# A minibinder against a DUF1893 protein, mutant by mutant

Our starting design was a helical minibinder of 66 residues, resting with its second and third helices against a DUF1893 domain-containing protein from Thermoplasmata. Everything said here about structures and binding comes from computational prediction, not measurement.

Target: MFEGYRYMVVEEIIDELEQVKQYLDRHEVSIVAMKNGQIIGSENGKGLSSFLKLIDEHKGDLLDCIIGVRILGKAFGFLCRYVNAKAVYATKGTKKAISTLIVGGIQSQVSDIVEPVYVSTHDEICPYERLMDKINDPVEAYNMLCESFISAE

Starting binder: SAEEKAKELLKKIEELLEEFEKGESSSSSNFNKLHELYRMLAALGQKEAIEEFKKALLDFADKDDQ

Modelled complex:
């Protein structure tokens, strides 16, 4: 139960977020997961399929991890909520994505806050960002994304 | 009271969101302030206030949508 605390050891989370940022800066991966100061998984594919693959490979092990991603849209935000990530680093992200994370109790560090059109033009997830506008539940978002990517393959 | 404190926090949150609308660029540190205010609100356990916050934040995020 987290109420009544200052949100965790803030300095520790900041350090972990910086470590994830440095990992993204030094490696050609699209998404990385860190837990207890250790990289527990990464994927170098593009779009939401990489995150779904990471979730499938790790299942419940992503609980309380730090997620690092290059472009954070609302769909990514829902997936971070779905796995109960502790915090998220992103190189670029939208106000919608950050707001979605806040509602889920997830702290974030986003180096550059960008307009939604930027996410739509720089990622394979463009069709799914508009679909997320109709969704407020991370489980619903996860199920819809899984169905979409299974059907496309 | 917890209810009165929650109303004060909601007021501060709304004022902060208005400041974001007036500023052209938002920083991650400004959203961290919003996250901290949400944490304080959630700790008070006032479910209606928490839902009001969520609605205000999501409405704010939708205003810049094209």

The site was built around a target helix bearing K95, K96, I98, S99, I102 and V103, together with the loop and strand that follow it. On the binder's second helix, S28 hydrogen-bonded to the backbone of target V110, F31 lay against target K95, I98 and I113, and H35 covered target G105, I106 and Q107. Binder E36 and R39 reached target R6 and Y7, respectively.

Binder Y38, F53 and L57 gathered around target I102, while binder K54 and L58 met target V103. Finally, the binder's D62, D64 and D65 formed salt bridges with the target's K95 and K96.

We'll compare each mutant with the parent, meaning the best design up to that point.

## 1. S26P

Our first mutant, S26P, was a better predicted binder than the starting design and became the parent. In the loop leading into the second helix, serine had only grazed target K95 and I113, whereas proline settled against K95. Proline restricts the backbone and offers a nonpolar ring to the hydrocarbon part of lysine, and either property may have helped.

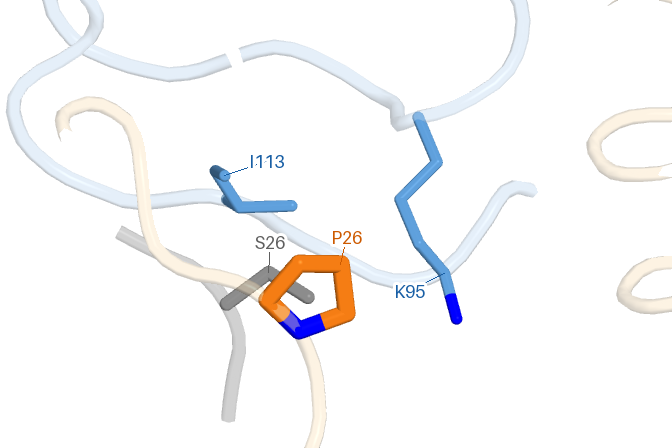
S26P near target K95 and I113, with the old side chain in gray, the new one in orange and target residues in blue. Only one of the repeated predictions is pictured each time, with dashes for its possible hydrogen bonds; the text follows the consensus of the predictions, so the two can differ.

## 2. H35F

H35F ranked higher and was carried forward. On the second helix, phenylalanine kept histidine's contacts with target G105, I106 and Q107 and added I102. A nonpolar ring is easier to bury than a polar one, so it probably suited this patch of isoleucines and glycine better.

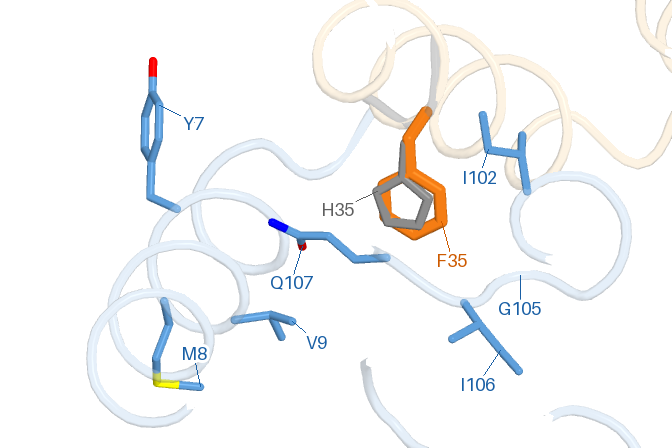
H35F with target I102, G105, I106 and Q107.

## 3. L34F

Next door, L34F left the ranking about where it was, so the parent stayed. Leucine and phenylalanine alike only brushed target I102. Binder L58 picked up target S99, but the larger ring itself found nothing more to hold.

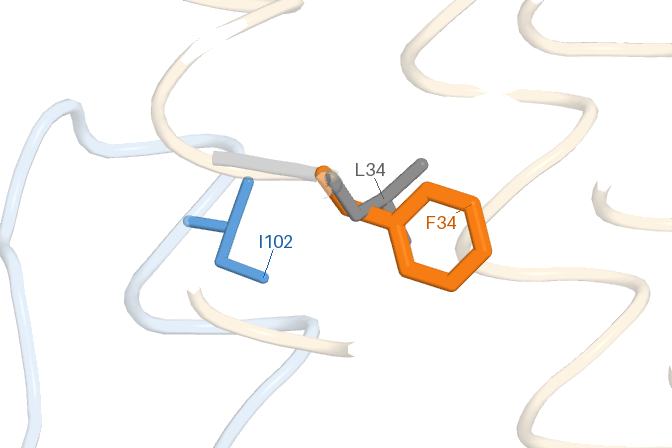
L34F beside target I102.

## 4. N32E/Y38F

The double mutant N32E/Y38F ranked level with the parent and was set aside. Binder position 32 remained at the fringe of the target strand, near S108. Phenylalanine at 38 sat more firmly on target I102 than tyrosine had, and binder L58 gained target S99, but binder S28 stopped packing against target V110. These small shifts may have cancelled out.

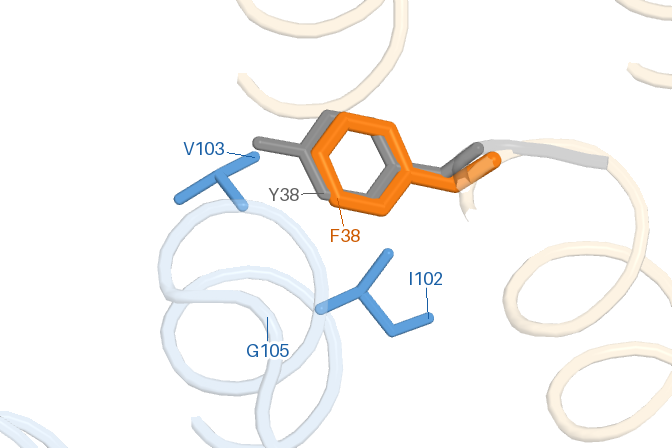
Y38F with target I102, V103 and G105.

## 5. F35L

With F35L, predicted binding was essentially unchanged, and we kept phenylalanine. Leucine still covered target I102, G105 and Q107, though it lost I106, and binder R39 gained a hydrogen bond to the backbone of target G105. So an aromatic ring was apparently optional here, with a branched hydrophobic side chain serving about as well.

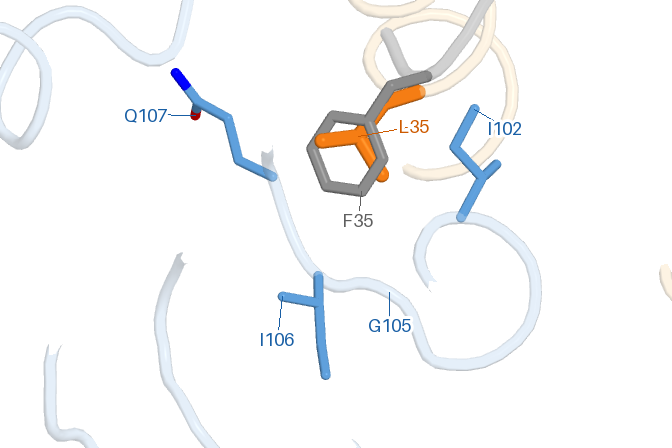
F35L against target I102, G105, I106 and Q107.

## 6. L57R/L58H

L57R/L58H was predicted to bind far more weakly and was dropped. These third-helix leucines had lain along the target helix, L57 on S99 and I102, and L58 on V103. The mutant took a different pose, with arginine against target V103 and histidine over at target N136. Charged and polar groups probably fitted poorly on the original, largely nonpolar surface, though we can't divide the blame between the mutations.

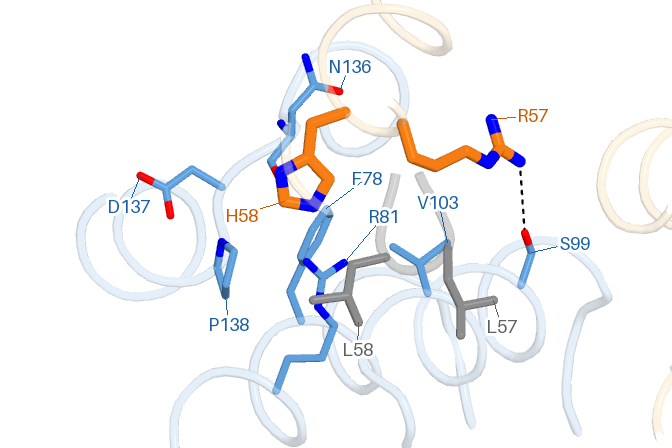
L57R/L58H with target S99, V103 and N136, the old binder laid onto the new pose.

## 7. D65E

D65E, in the binder's tail, made no real difference to the ranking and was not kept. Glutamate preserved the packing and salt bridge with target K96, reached target P116, and no longer sat close to the like charge of target D133. That sounds like tidier chemistry, but it brought no clear predicted benefit.

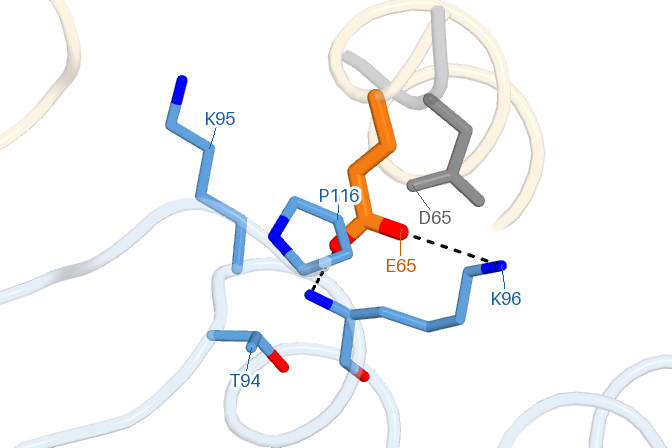
D65E near target K96 and P116.

## 8. S28R/F31Y/R39N/L57R

S28R/F31Y/R39N/L57R ranked far lower and was discarded. No reliable pose emerged, so we can only consider what was disturbed. In the parent, S28 held the backbone of target V110, F31 lay among target K95, I98, I102 and I113, and L57 covered target S99 and I102, while R39 was peripheral. L57R had now appeared in two heavy losses, which made it a suspect, but it was never tested alone.

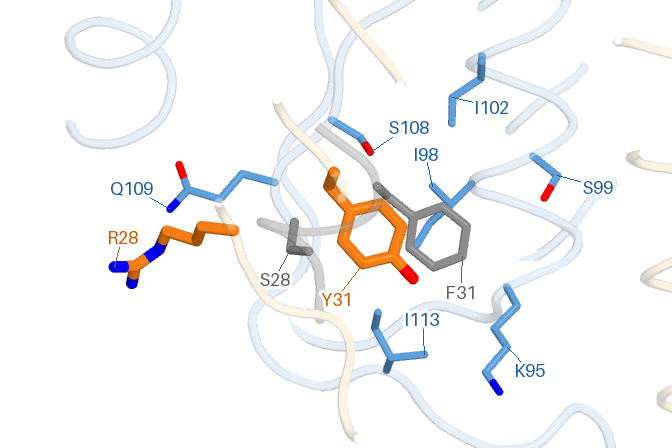
S28R and F31Y, laid onto the earlier design's pose, with target K95, I98, I102, Q109 and I113.

## 9. A43R/F53H

A43R/F53H came out about even, leaving the parent in place. Arginine reached target M8 where alanine had made no steady contact, and binder F35, Y38 and R39 all picked up target Y5. Meanwhile, histidine gave up phenylalanine's contact with target I102, and the binder lost the packing of S28 on target V110 and the salt bridge from D62 to target K96. Gains near the target's N-terminus may have offset those losses.

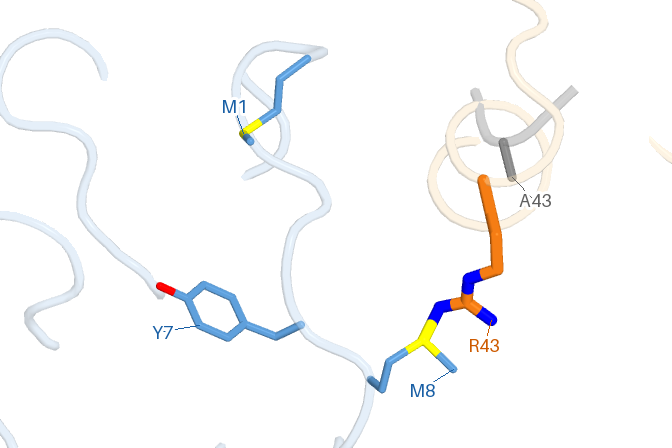
A43R near target M1, Y7 and M8.

## 10. F31Y/F35E/E36M/R39L

F31Y/F35E/E36M/R39L was a far poorer predicted binder and went no further. Its placement on the target was too uncertain to interpret. The parent's E36 and R39 had only skimmed the region around target R6, but both its F31 and F35 lay against target I102. Adding a hydroxyl and a negative charge to that nonpolar contact is a plausible cause, although no mutation was isolated.

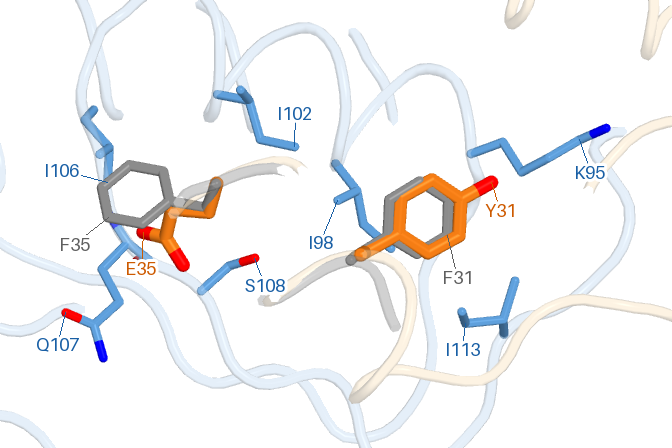
F31Y and F35E with target K95, I98, I102, I106, Q107 and I113.

## 11. R39V

R39V ranked much the same as the parent, which we retained. Arginine had made glancing contact with target Y5 and R6, and valine packed against R6. Removing a positive charge near a target arginine might sound useful, but this edge of the interface seemed fairly indifferent.

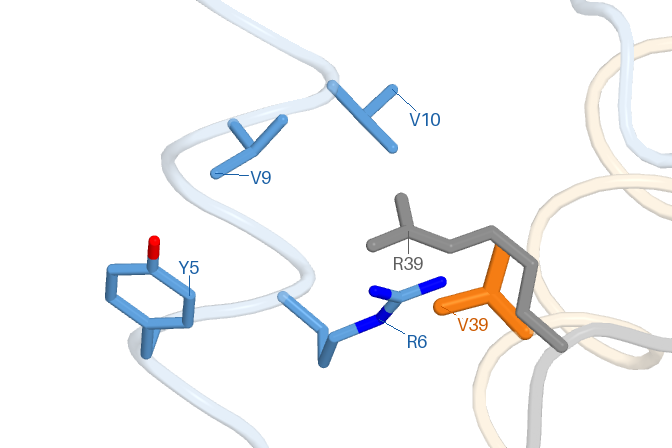
R39V beside target Y5 and R6.

## 12. L34M/F35M

L34M/F35M was predicted to bind more weakly and was rejected. Methionine at 34 made fuller contact with target I102, while methionine at 35 kept target I102, G105 and I106 but lost Q107. Binder R39 gained a hydrogen bond to that glutamine, and binder S28 lost its packing on target V110. Since leucine had been tolerated at 35, methionine's greater flexibility may have been the cost, though the mutation at 34 could also have contributed.

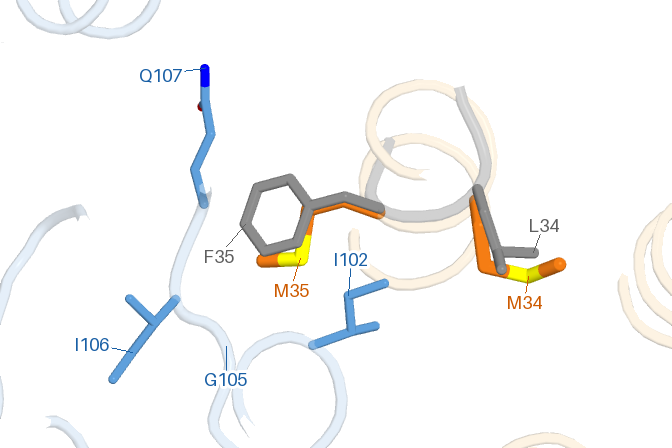
L34M/F35M with target I102, G105, I106 and Q107.

## 13. F31V

The single mutation F31V gave a poorer predicted binder, so phenylalanine stayed. Its ring had spanned target K95, I98, I102 and I113, while valine reached only I98. Binder S28 also lost its packing on target V110, binder D62 lost its salt bridge to target K96, and binder D64 met target P116 while nearing the like charge of target E115. Valine was probably too small to fill the space.

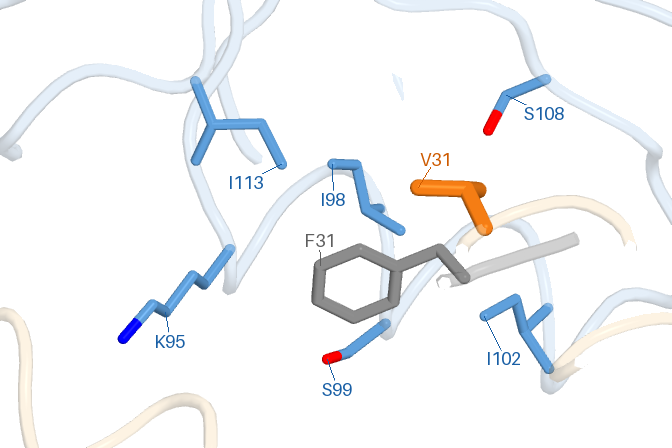
F31V among target K95, I98, I102 and I113.

## 14. N32Q

N32Q ranked neither clearly higher nor lower and was left behind. Asparagine had hardly reached target Q107 and S108, and the longer glutamine hydrogen-bonded to the backbone of S108. Binder L58 gained target S99, while binder S28 lost its packing on target V110. Notice that a new hydrogen bond did not guarantee a better ranking.

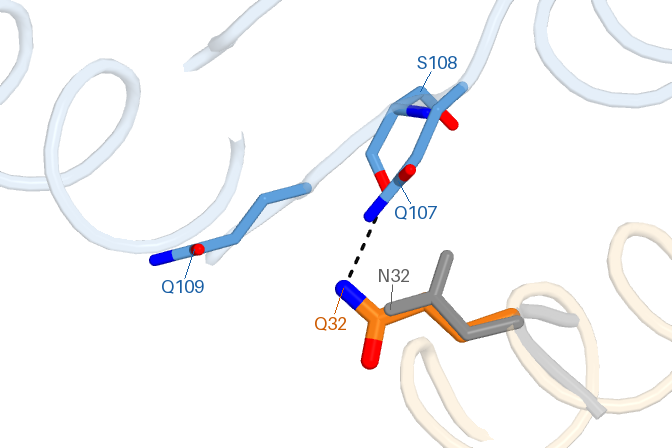
N32Q alongside target Q107, S108 and Q109.

## 15. M40R/F60Y

M40R/F60Y was predicted to bind more tightly and became the new parent. Position 40, on the second helix, had no steady target contact before or after. On the third helix, F60 had no steady contact in the outgoing parent, and tyrosine just reached target K95. Binder N32 also gained a hydrogen bond to the backbone of target S108. These modest changes don't fully explain the gain or tell us which mutation mattered.

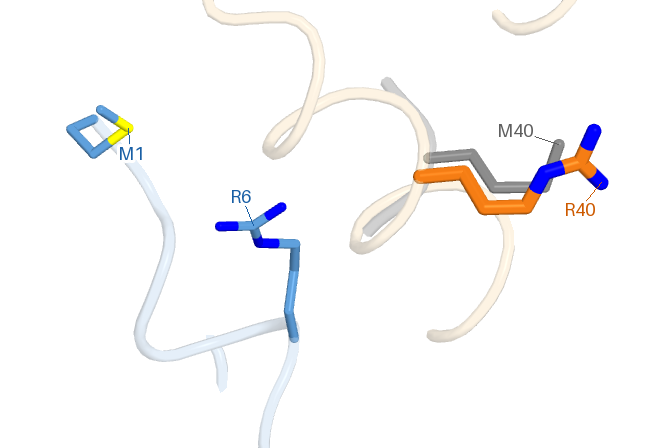
M40R with target M1 and R6.

## 16. R39M/D64P/D65N/Q66N

R39M/D64P/D65N/Q66N ranked higher and took over as the parent. The tail gave up the salt bridges from D64 to target K95 and from D65 to target K96, along with the like-charge encounter with target D133. Instead, the backbones of binder K63 and P64 hydrogen-bonded to target K95, and binder N65 lay against target K95 and E115 and hydrogen-bonded to the backbone of target V114.

Binder Y60 also settled onto target K95, while binder S25 and P26 let go of it. Position 39 stayed marginal and position 66 stayed free. A stiffer, less acidic tail may have cradled the lysine better, but any credit belongs to the mutations as a set.

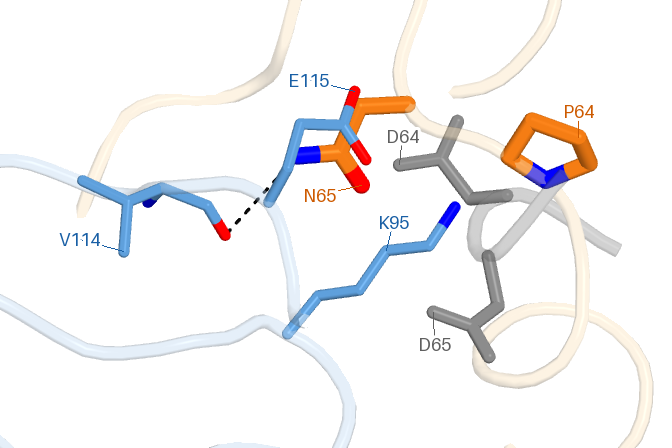
D64P and D65N with target K95, V114 and E115, the old binder laid onto the new pose.

## 17. I13T/A42V

I13T/A42V was a better predicted binder, and both mutations were carried forward. Neither position, on the first and second helices respectively, made steady target contact before or after. Yet binder Y38 now packed against target V103 and hydrogen-bonded to its backbone. Perhaps altered packing within the binder repositioned the tyrosine, an indirect effect we can't assign to either mutation.

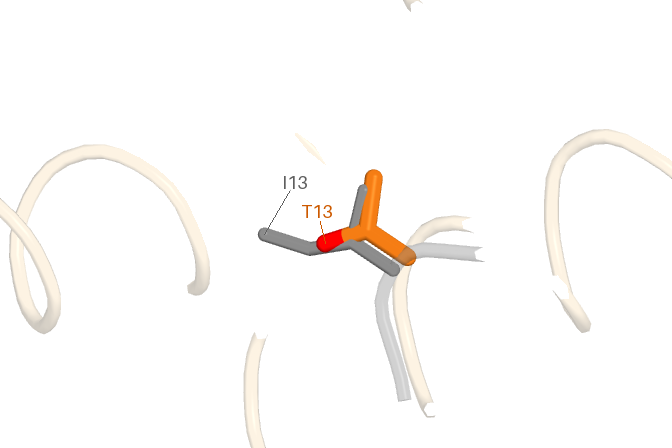
I13T, with no target residue close enough to be drawn.

## 18. A61K

A61K ranked lower, and we kept alanine. At the end of the third helix, alanine had nestled against target K96, whereas lysine made no steady contact. Binder Y60, P64 and N65 lost contacts with target K95, although binder P26 and D62 gained some there and binder L58 met target V103. A long, positive side chain probably fitted badly beside the target's lysines and unsettled the tail.

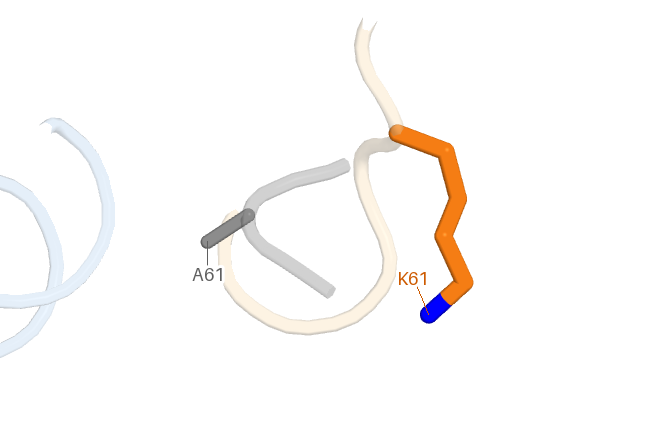
A61K, with the old binder laid onto the new pose and no target residue close enough to be drawn.

## 19. F35D/M39L

F35D/M39L was predicted to bind more weakly, and the parent stood. Aspartate only skirted target I102, I106 and Q107 and lost G105, all of which phenylalanine had covered. Leucine lost methionine's faint contacts with target R6 and G105, and binder N32 lost its hydrogen bond to target S108. A short, charged side chain on a nonpolar patch is the likelier cause, though the mutations were not separated.

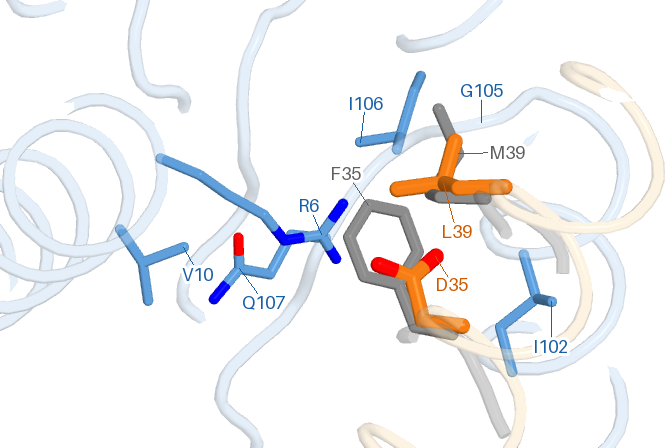
F35D/M39L with target R6, I102, G105, I106 and Q107.

## The final design

The best design overall was mutant 17, which carried I13T/S26P/H35F/R39M/M40R/A42V/F60Y/D64P/D65N/Q66N. It ranked far higher than the starting design, and its interface was predicted with confidence.

Final binder: SAEEKAKELLKKTEELLEEFEKGESPSSSNFNKLFELYMRLVALGQKEAIEEFKKALLDYADKPNN

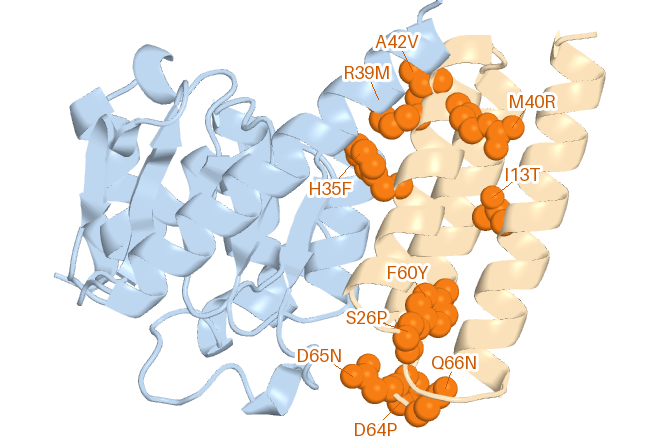
The final complex, with the target in pale blue, the binder in pale orange and side chains that differ from the start as orange spheres.

So what does this target want? The predictions favor nonpolar cover around target I102, supplied by binder F31, F35, Y38, F53 and L57. They favor a large hydrophobic side chain at binder position 31, phenylalanine or leucine at 35, the leucines at 57 and 58, and a small residue at 61 against target K96.

Around that core, the top-ranked model used hydrogen bonds from binder S28, N32 and Y38 to the backbones of target V110, S108 and V103. Target K95 was held by binder Y60, N65 and the backbones of K63 and P64, while binder D62 paired with target K96. The other salt bridges in the tail appeared replaceable, and binder positions 32 and 39 allowed some variety.

The predictions argue against shrinking binder position 31 to valine or putting lysine at 61. With less certainty, because these mutations came in combinations, they also argue against tyrosine at 31, acidic residues at 35, paired methionines at 34 and 35, and charged or polar replacements at 57 and 58.